The target is a tail assembly chaperone, or possibly one domain of it: MKTDIMERNWEEDWELVQKRSKVAWYAMRWEVPTDDQFCIEDEDGVDILTVWRGELPDEQVRNNTLFCALAHEALPYWMQKYKDEKARADAAEEQKEQFRKVLLGRAVGTAFAEDDEDDL

The starting antibody Fv, numbered sequentially along each chain (H: heavy, L: light, target residues unprefixed): VH: QVHLVQSGSELKKPGASVKVSCKASGYTFTNRPIKWVRQAPGQGLEWMGWINTNTGKPAYAQGFTGRFVFSLDTSVDTAFLEISSLKTEDTGIYYCATELDDSDSGSGRRGPELGVWGRGTLVTVSS VL: QSVLTQPPSASGTPGQSVNISCSGSSSIFYVSHVYWYQQLPGTAPKLLIYRNKHRLSGVPDRFSGSKSDTSASLAISGLRSEDEADYYCATQDLRTWDVLFGGGTKLTVL

Modelled complex:
């Protein structure tokens, strides 16, 4: 696995997320005599994803299945949280900048007023 | 009809052993696991684990990895639960259960549900 | 994993409706099917509801199930005296694949 994180485009990621099946996703394991079978279903038992074990250990297939089911809800949640927190941070920075301008305006005005008093 | 018949109640002293049987009928025994559930007097249901009836491989829930043994005799379509070194806290009803198949559920899928249950075997451990 | 929490008791009079809740303490619950079992006094449990809302064949339609992200509910309408029983919710623990039972709810029909 590469250690570097590629730069992401939030809007492109969000668009792809919005194209997913927008129903509840339920992870499921079938207990069968010869082998475990894994899937993700909607509430009516219709397959959203079918998971084939291939050459991976059962534990890894289980973890991959759980990840996909949880990410279906978690990813858009955290993406929206990021967007909301960024908006809050940007608003706070704007407010801080406006306060700084007010303080700077007072300092400049005071200096001019002191000069005028010297002219008397 | 899928049916699970369990052996009769047992009265034992601490330190003894007991072997509970669960005989299946109405389906191909090796196609469905046998699952075991305990219920202490006045208490809720407690998952003990299951046994793969095709391979004979058991899987035990935490807390049941020592004195509890699941086994099979596929020649008579029967699963067994053996409890050794019985303690008074082992007193309870022991149920066997198995999955629904597609025709029982109407869903077209087998799931982890406990669709068919035996009547339970009461095991009483007292001095 | 987590614990499935049910109220220890519920009650109603004949003809009323009751709801029995089942709450999971883990985000894994959000992606788990819920199953409901009825245990009449002195008998083995029997499956009522599978996959959150689907009644097993032969279960009266006055029993219904629902699930949200954080909780599941068994609703019983038109209560009858024969509904007096213990009710258990259950899930498959997705980390271990063991069955996880709720603590049970004793329903009394007064």
């Amino acid at each position: 696995m590469k250690t570097d994180i590629m730069e992401r485009n939030w809007e492109e990621d969000w668009e792809l997320v919005q194209k997913r099946s927008k129903v509840a996703w339920y992870a499921m394991r079938w207990e069968v005599p010869t082998d475990d079978q894994f899937c993700i279903e909607d509430e009516d038992g219709v397959d959203i994803l079918t998971v084939w074990r291939g050459e991976l250990p059962d534990e890894q297939v289980r973890n991959n299945t759980l990840f996909c089911a949880l990410a279906h809800e978690a990813l858009p949640y955290w993406m929206q949280k990021y967007k909301d927190e960024k908006a809050r941070a940007d608003a706070a920075e704007e407010q801080k900048e406006q306060f700084r301008k007010v303080l700077l305006g007072r300092a400049v005005g005071t200096a001019f007023a002191e000069d005028d008093e010297d002219d008397l | 009809q899928v049916h699970l018949v369990q052996s009769g109640s047992e009265l034992k002293k601490p330190g003894a052993s007991v072997k509970v049987s669960c005989k299946a009928s109405g389906y191909t025994f090796t196609n469905r696991p046998i699952k075991w559930v305990r219920q202490a007097p006045g208490q809720g249901l407690e998952w003990m684990g299951w046994i793969n009836t095709n391979t004979g491989k058991p899987a035990y829930a935490q807390g049941f990895t020592g004195r509890f043994v699941f086994s099979l005799d596929t020649s008579v379509d029967t699963a067994f639960l053996e409890i050794s070194s019985l303690k008074t806290e082992d007193t309870g009803i022991y149920y066997c259960a198995t999955e629904l198949d597609d025709s029982d559920s109407g869903s077209g899928r087998r799931g982890p549900e406990l669709g068919v249950w035996g009547r339970g075997t009461l095991v009483t451990v007292s001095s | 994993q987590s614990v499935l929490t049910q109220p220890p008791s519920a009650s109603g009079t004949p003809g009323q409706s009751v709801n029995i809740s089942c709450s999971g303490s883990s985000s894994i619950f959000y992606v788990s099917h819920v199953y409901w079992y009825q245990q009449l006094p002195g008998t083995a449990p029997k499956l009522l509801i599978y996959r959150n809302k689907h009644r097993l064949s032969g279960v009266p339609d006055r029993f219904s199930g629902s699930k949200s992200d954080t909780s599941a509910s068994l609703a019983i309408s038109g209560l009858r005296s024969e509904d007096e029983a213990d009710y258990y919710c259950a899930t498959q623990d997705l980390r271990t694949w063991d069955v996880l039972f709720g603590g049970g709810t004793k329903l009394t029909v007064l």

Every structure and binding outcome here is computed, not measured.

Problem: H:P33 in CDR-H1 packs against E31, and L:S32 in CDR-L1 grazes Y26. What's the verdict on H:P33Y with L:S32T?

Solution: Favourable: predicted binding improves, and this design becomes the parent sequence. H:Y33 packs against E31 and P33 and hydrogen-bonds to R29 and D36, while L:T32 still only grazes Y26. Tyrosine's reach and hydroxyl probably suit this polar patch, though neither mutation is tested alone.

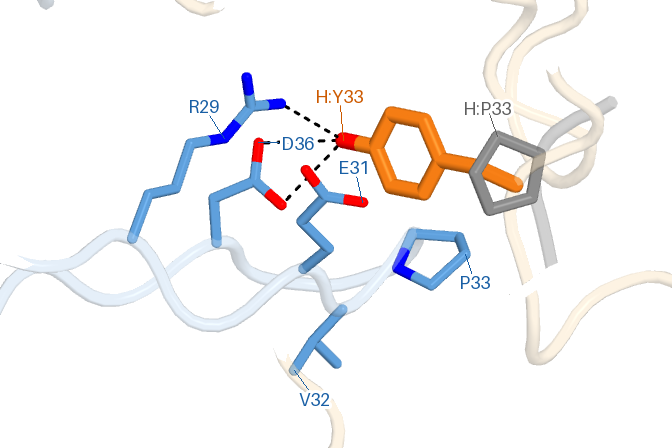
H:P33Y near R29, E31, P33 and D36, with the old side chain gray, the new one orange and target residues blue. In every panel, a dashed line is a polar contact in that particular model; the discussion ignores those that don't recur across predictions.

Problem: L:R51 in CDR-L2 forms a salt bridge with E41, H:N31 grazes P33, and H:E113 has no lasting contact. Compared with the parent sequence, do H:N31D, H:E113D and L:R51Y improve binding?

Solution: No, predicted binding declines. L:Y51 lies against M28, D44 and G45, and the heavy-chain mutations add no contacts. E41 loses both the salt bridge and its hydrogen bond from L:H33, a plausible cost.

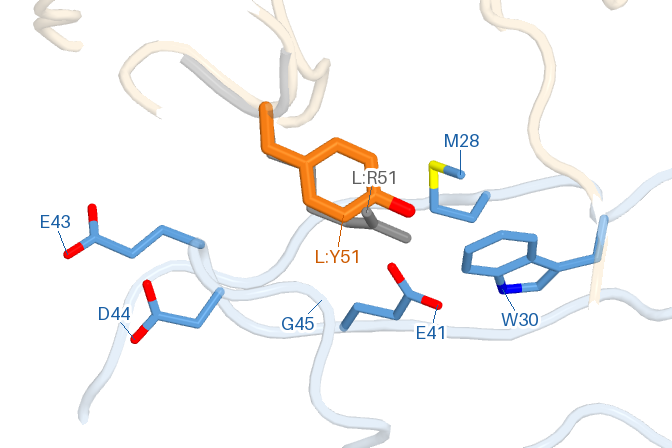
L:R51Y near M28, E41, D44 and G45.

Problem: L:V31 in CDR-L1 pairs backbones with A27 and packs against helix residues A69 and L70. L:R51 pairs with E41, and L:Y35 makes no stable contact. Imagine a design carrying L:V31K, L:Y35E and L:R51G. How would its affinity compare?

Solution: Predicted affinity is far lower, and the antibody cannot be placed reliably. Lysine may fit poorly against the nonpolar helix patch, but any of the mutations could contribute.

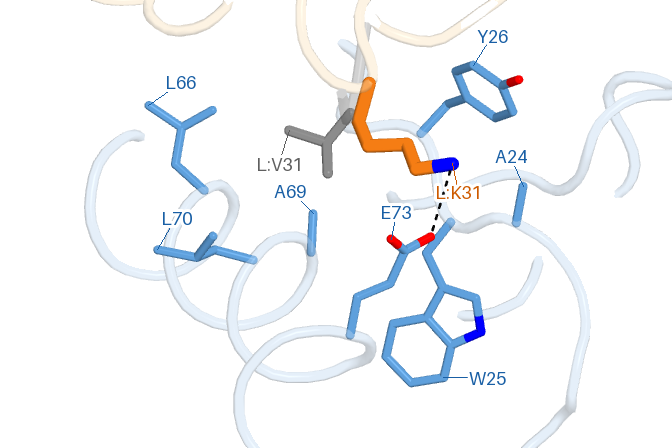
L:V31K near W25, A69 and L70.

Problem: L:H33 in CDR-L1 touches Y26 and hydrogen-bonds to E41, L:K53 in CDR-L2 forms salt bridges with E43 and D44, and L:Q92 in CDR-L3 hydrogen-bonds to E31. How do L:H33W, L:K53N and L:Q92K fare?

Solution: Neutral: predicted binding is about unchanged, so the parent sequence stays. L:W33 adds packing against D42 and E43, and L:K92 pairs with E31 but approaches the positive R29. L:N53 loses the salt bridges, so gains and losses may cancel.

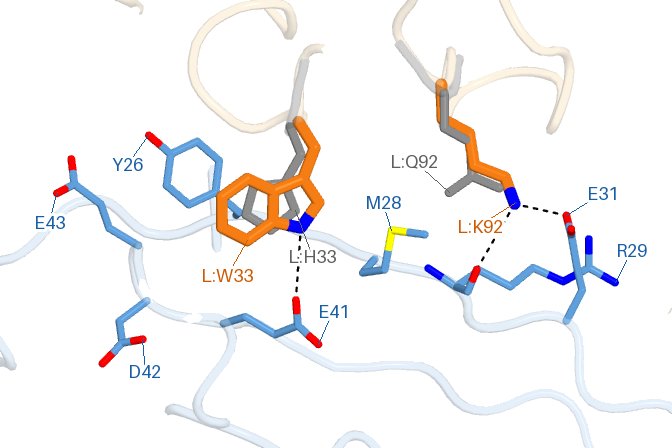
L:H33W and L:Q92K near Y26, R29, E31 and E41.

Problem: H:N31 grazes P33, while H:N54 in CDR-H2 rests on P33 and T34. Do H:N31D and H:N54Y improve binding?

Solution: No, modelled binding is on a par. Both replacements touch the same loop residues as before, so the larger ring apparently finds little extra to cover.

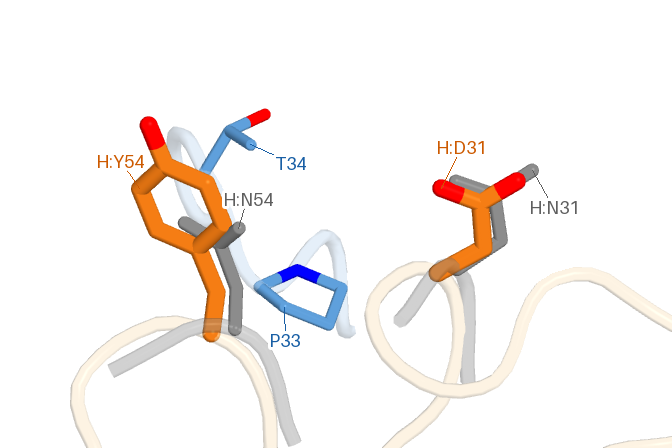
H:N54Y and H:N31D near P33 and T34.

Problem: H:N31 and, in CDR-H2, H:T53 only brush P33. Suppose a design differs by H:N31D and H:T53E. How does its affinity compare?

Solution: Expected affinity is comparable. H:D31 still brushes P33 and H:E53 has no lasting contact, suggesting that both positions are peripheral.

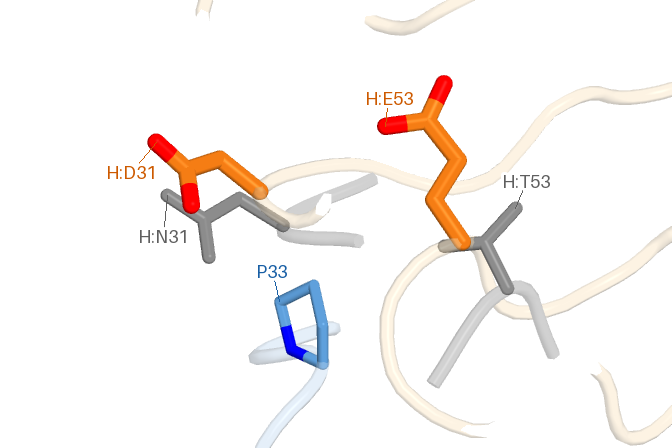
H:N31D and H:T53E near P33.

Problem: H:R32 in CDR-H1 grazes P33, L:T32 grazes Y26, and L:R51 pairs with E41. What's the verdict on H:R32N, L:T32S and L:R51M?

Solution: Neutral, with predicted binding much the same. The first two remain marginal, and L:M51 packs against D44. H:R110 takes over the salt bridge to E41, which may explain why losing L:R51 is tolerated here.

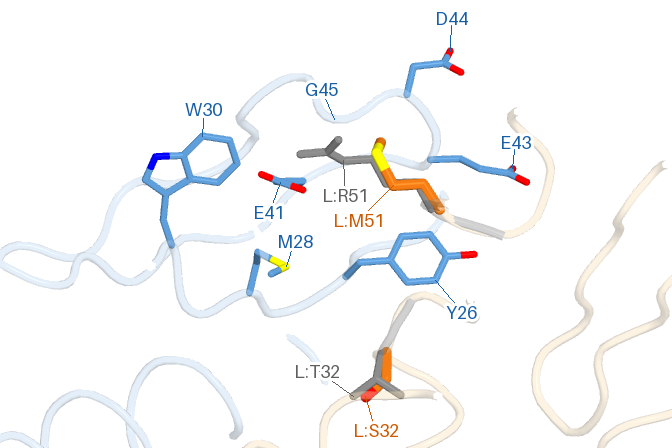
L:R51M and L:T32S near Y26, E41 and D44.

Problem: In CDR-H3, H:R109 touches W30 and pairs with D47, while H:P112 rests on M28. L:I28 in CDR-L1 touches L66. Do H:R109Y, H:P112V and L:I28Y improve on the parent sequence?

Solution: No, computed binding is on a par. Both heavy-chain positions lose contact, but H:R110 picks up W30 and D47, and L:Y28 spans L66 and L70. These gains may offset the losses.

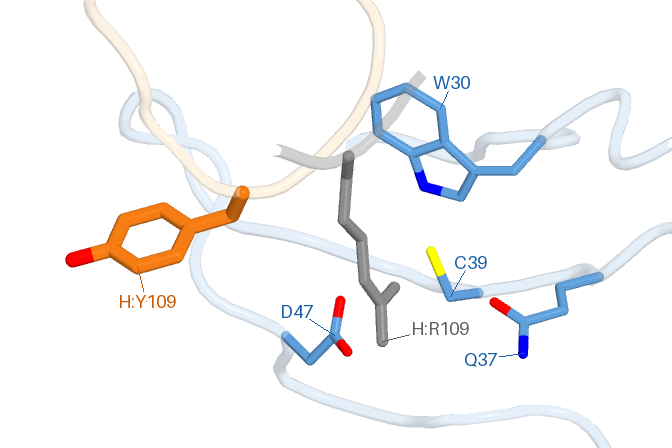
H:R109Y near W30 and D47.

Problem: H:Y33 hydrogen-bonds to R29 and D36, L:V31 contacts A27, A69 and L70, and L:N52 in CDR-L2 hydrogen-bonds to Y26 and E43. Imagine H:Y33H, L:V31G and L:N52D together. How would affinity compare?

Solution: Predicted affinity is far lower, with no dependable binding arrangement. Glycine removes nonpolar bulk, histidine has less reach than tyrosine, and aspartate could repel E43. Their effects cannot be separated.

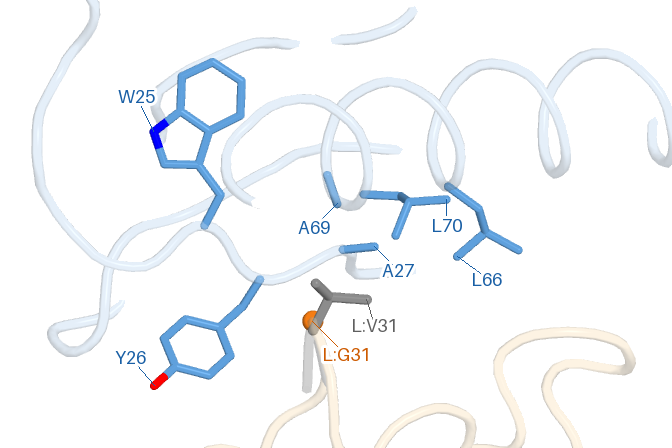
L:V31G near A27, A69 and L70.

Problem: H:R109 pairs with D47, L:R51 pairs with E41, and L:H54 in CDR-L2 hydrogen-bonds to D44 and the E43 backbone. How do H:R109F, L:R51H and L:H54N fare?

Solution: Unfavourable, with weaker predicted binding. H:F109 and L:N54 lose contact, and L:H51 only skims M28 and E41. Neighbouring hydrogen bonds to E41 and E43 also disappear, probably leaving this acidic stretch short of partners.

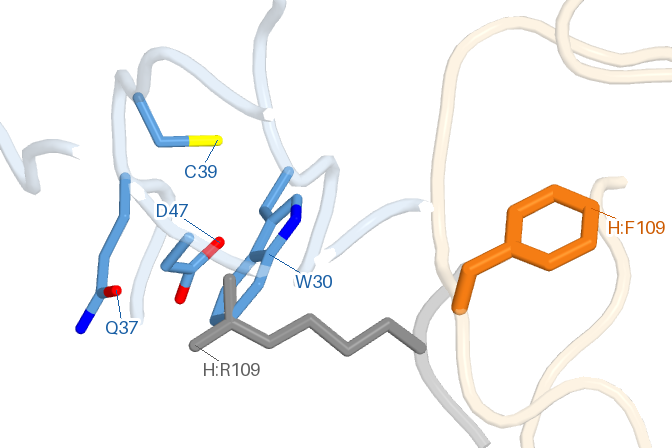
H:R109F near W30 and D47.

Problem: H:R32 grazes P33, L:I28 touches L66, and L:H33 contacts Y26 and E41. Do H:R32Y, L:I28Y and L:H33F improve binding?

Solution: Yes, predicted binding improves, and all three carry forward. L:F33 packs against Y26, M28 and E41 through E43, L:Y28 covers L66 and L70, and H:Y32 stays marginal. Broader packing probably helps, while H:R110 gives E41 the polar partner that phenylalanine cannot be.

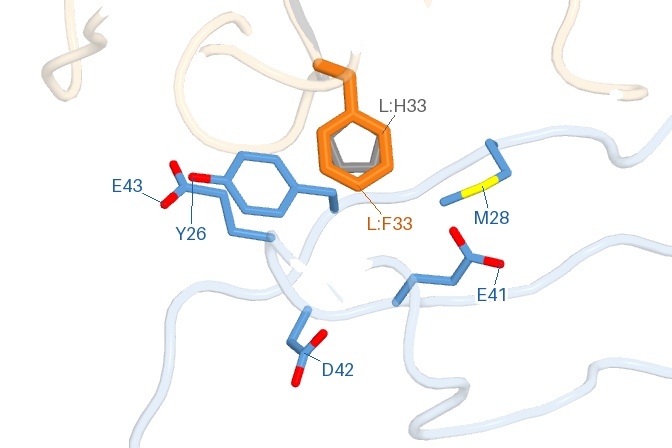
L:H33F near Y26, M28 and E41 through E43.

Problem: H:G111 in CDR-H3 skims R29 and E31, while L:W97 in CDR-L3 packs against A27, M28, R29, F38 and R62. Picture a design with H:G111S and L:W97F. How does its affinity compare?

Solution: Modelled affinity is roughly unchanged. L:F97 gives up A27 and M28 but keeps the rest, and H:S111 reaches W30. A smaller ring seems adequate in this combination.

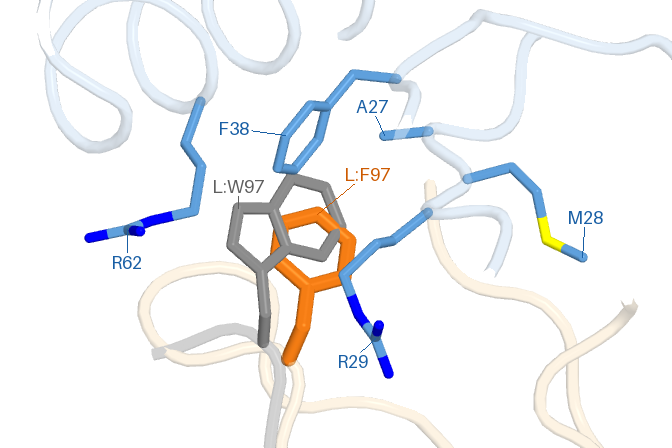
L:W97F near A27, M28, R29, F38 and R62.

Problem: H:T30 in CDR-H1 grazes P33, and H:N52 in CDR-H2 hydrogen-bonds to that residue's backbone. What's the verdict on H:T30V with H:N52I?

Solution: Neutral: predicted binding holds level. H:V30 stays marginal, and H:I52 trades the bond for packing against T34. A new bond from H:Y33 to the D35 backbone may compensate.

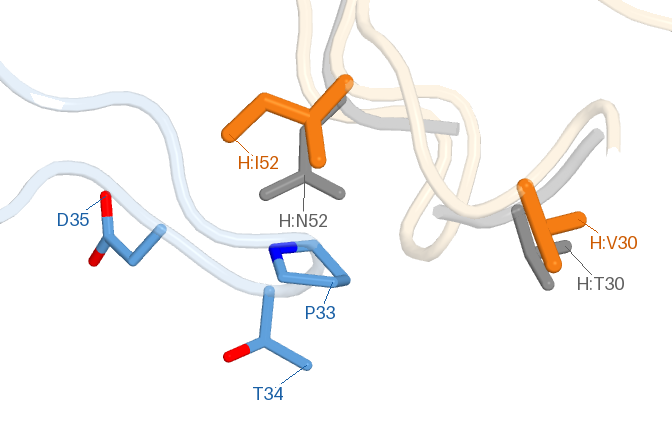
H:N52I and H:T30V near P33, T34 and D35.

Problem: L:Q92 now only skims M28, R29 and E31. H:G106 in CDR-H3 and L:V99 in CDR-L3 make no stable contact. Do H:G106S, L:Q92L and L:V99P improve binding?

Solution: Yes, computed binding improves, making this the parent sequence. L:L92 packs against M28, the other two touch lightly, and L:W97 gains a backbone hydrogen bond to R29. Leucine suits the nonpolar methionine and proline may stiffen the loop, but the credit cannot be divided.

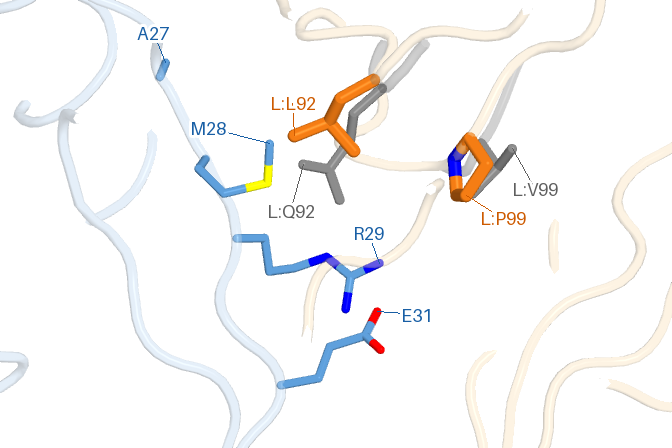
L:Q92L and L:V99P near M28, R29 and E31.

Problem: In CDR-H3, H:S107 grazes W30, while H:R109 packs against it and bonds with the E31 backbone. Imagine H:S107N with H:R109K. How would affinity compare?

Solution: Predicted affinity is comparable. H:N107 loses contact, and H:K109 turns to D47 and the G45 backbone. E41 switches from H:R110 to L:R51, so the loop apparently exchanges contacts without net gain.

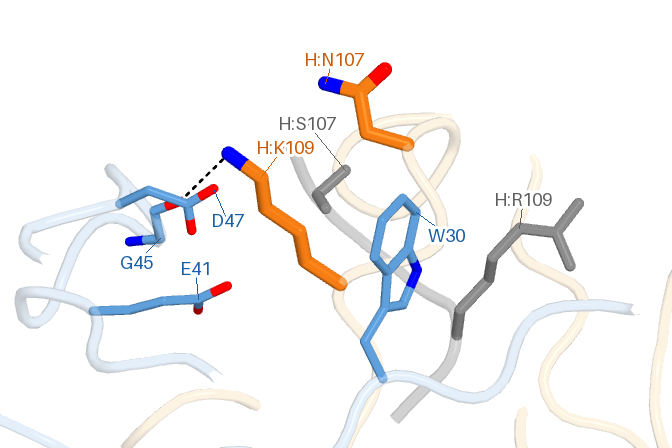
H:R109K and H:S107N near W30, G45 and D47, with the old binder overlaid on the new pose.

Problem: H:Y32 has no lasting target contact, and L:T32 grazes Y26. What's the verdict on H:Y32R with L:T32Q?

Solution: Favourable: predicted binding improves, and both mutations are kept. H:R32 remains out of contact and L:Q32 still only grazes Y26, so the contacts do not explain the gain.

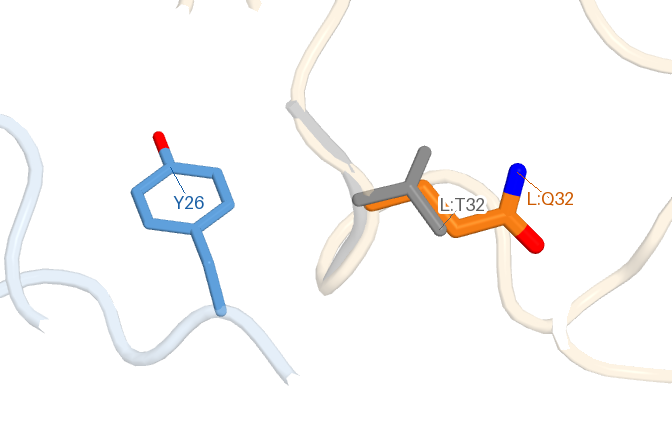
L:T32Q near Y26.

That design is the best overall: VH: QVHLVQSGSELKKPGASVKVSCKASGYTFTNRYIKWVRQAPGQGLEWMGWINTNTGKPAYAQGFTGRFVFSLDTSVDTAFLEISSLKTEDTGIYYCATELDDSDSSSGRRGPELGVWGRGTLVTVSS VL: QSVLTQPPSASGTPGQSVNISCSGSSSYFYVQFVYWYQQLPGTAPKLLIYRNKHRLSGVPDRFSGSKSDTSASLAISGLRSEDEADYYCATLDLRTWDPLFGGGTKLTVL

It carries H:P33Y, H:G106S, L:I28Y, L:S32Q, L:H33F, L:Q92L and L:V99P. Its predicted binding is far better than the starting design's, with moderate confidence in the modelled interface.

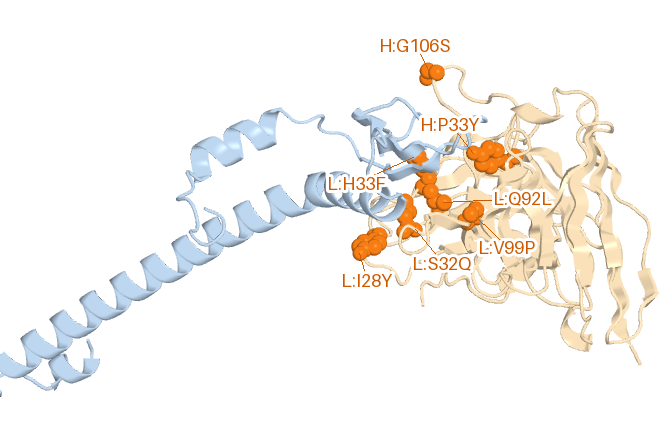
The final complex, with the target pale blue, the binder pale orange and side chains that differ from the start as orange spheres.

The predictions favour nonpolar and aromatic side chains over the target's helix and neighbouring strand: L:Y28 and L:V31 against L66, A69 and L70, L:F33 across Y26 and M28, L:L92 on M28, and an aromatic ring at L:97 against R29, F38 and R62. Along the loop from E31 to D36, they favour H:Y33, which both packs and hydrogen-bonds.

They also favour hydrogen-bond donors at L:N52 and L:H54 beside E43 and D44, and a positive partner for E41, either L:R51 or H:R110. They weigh against stripping that acidic stretch of partners, and against lysine or glycine at L:31, although these warnings come from combined mutations.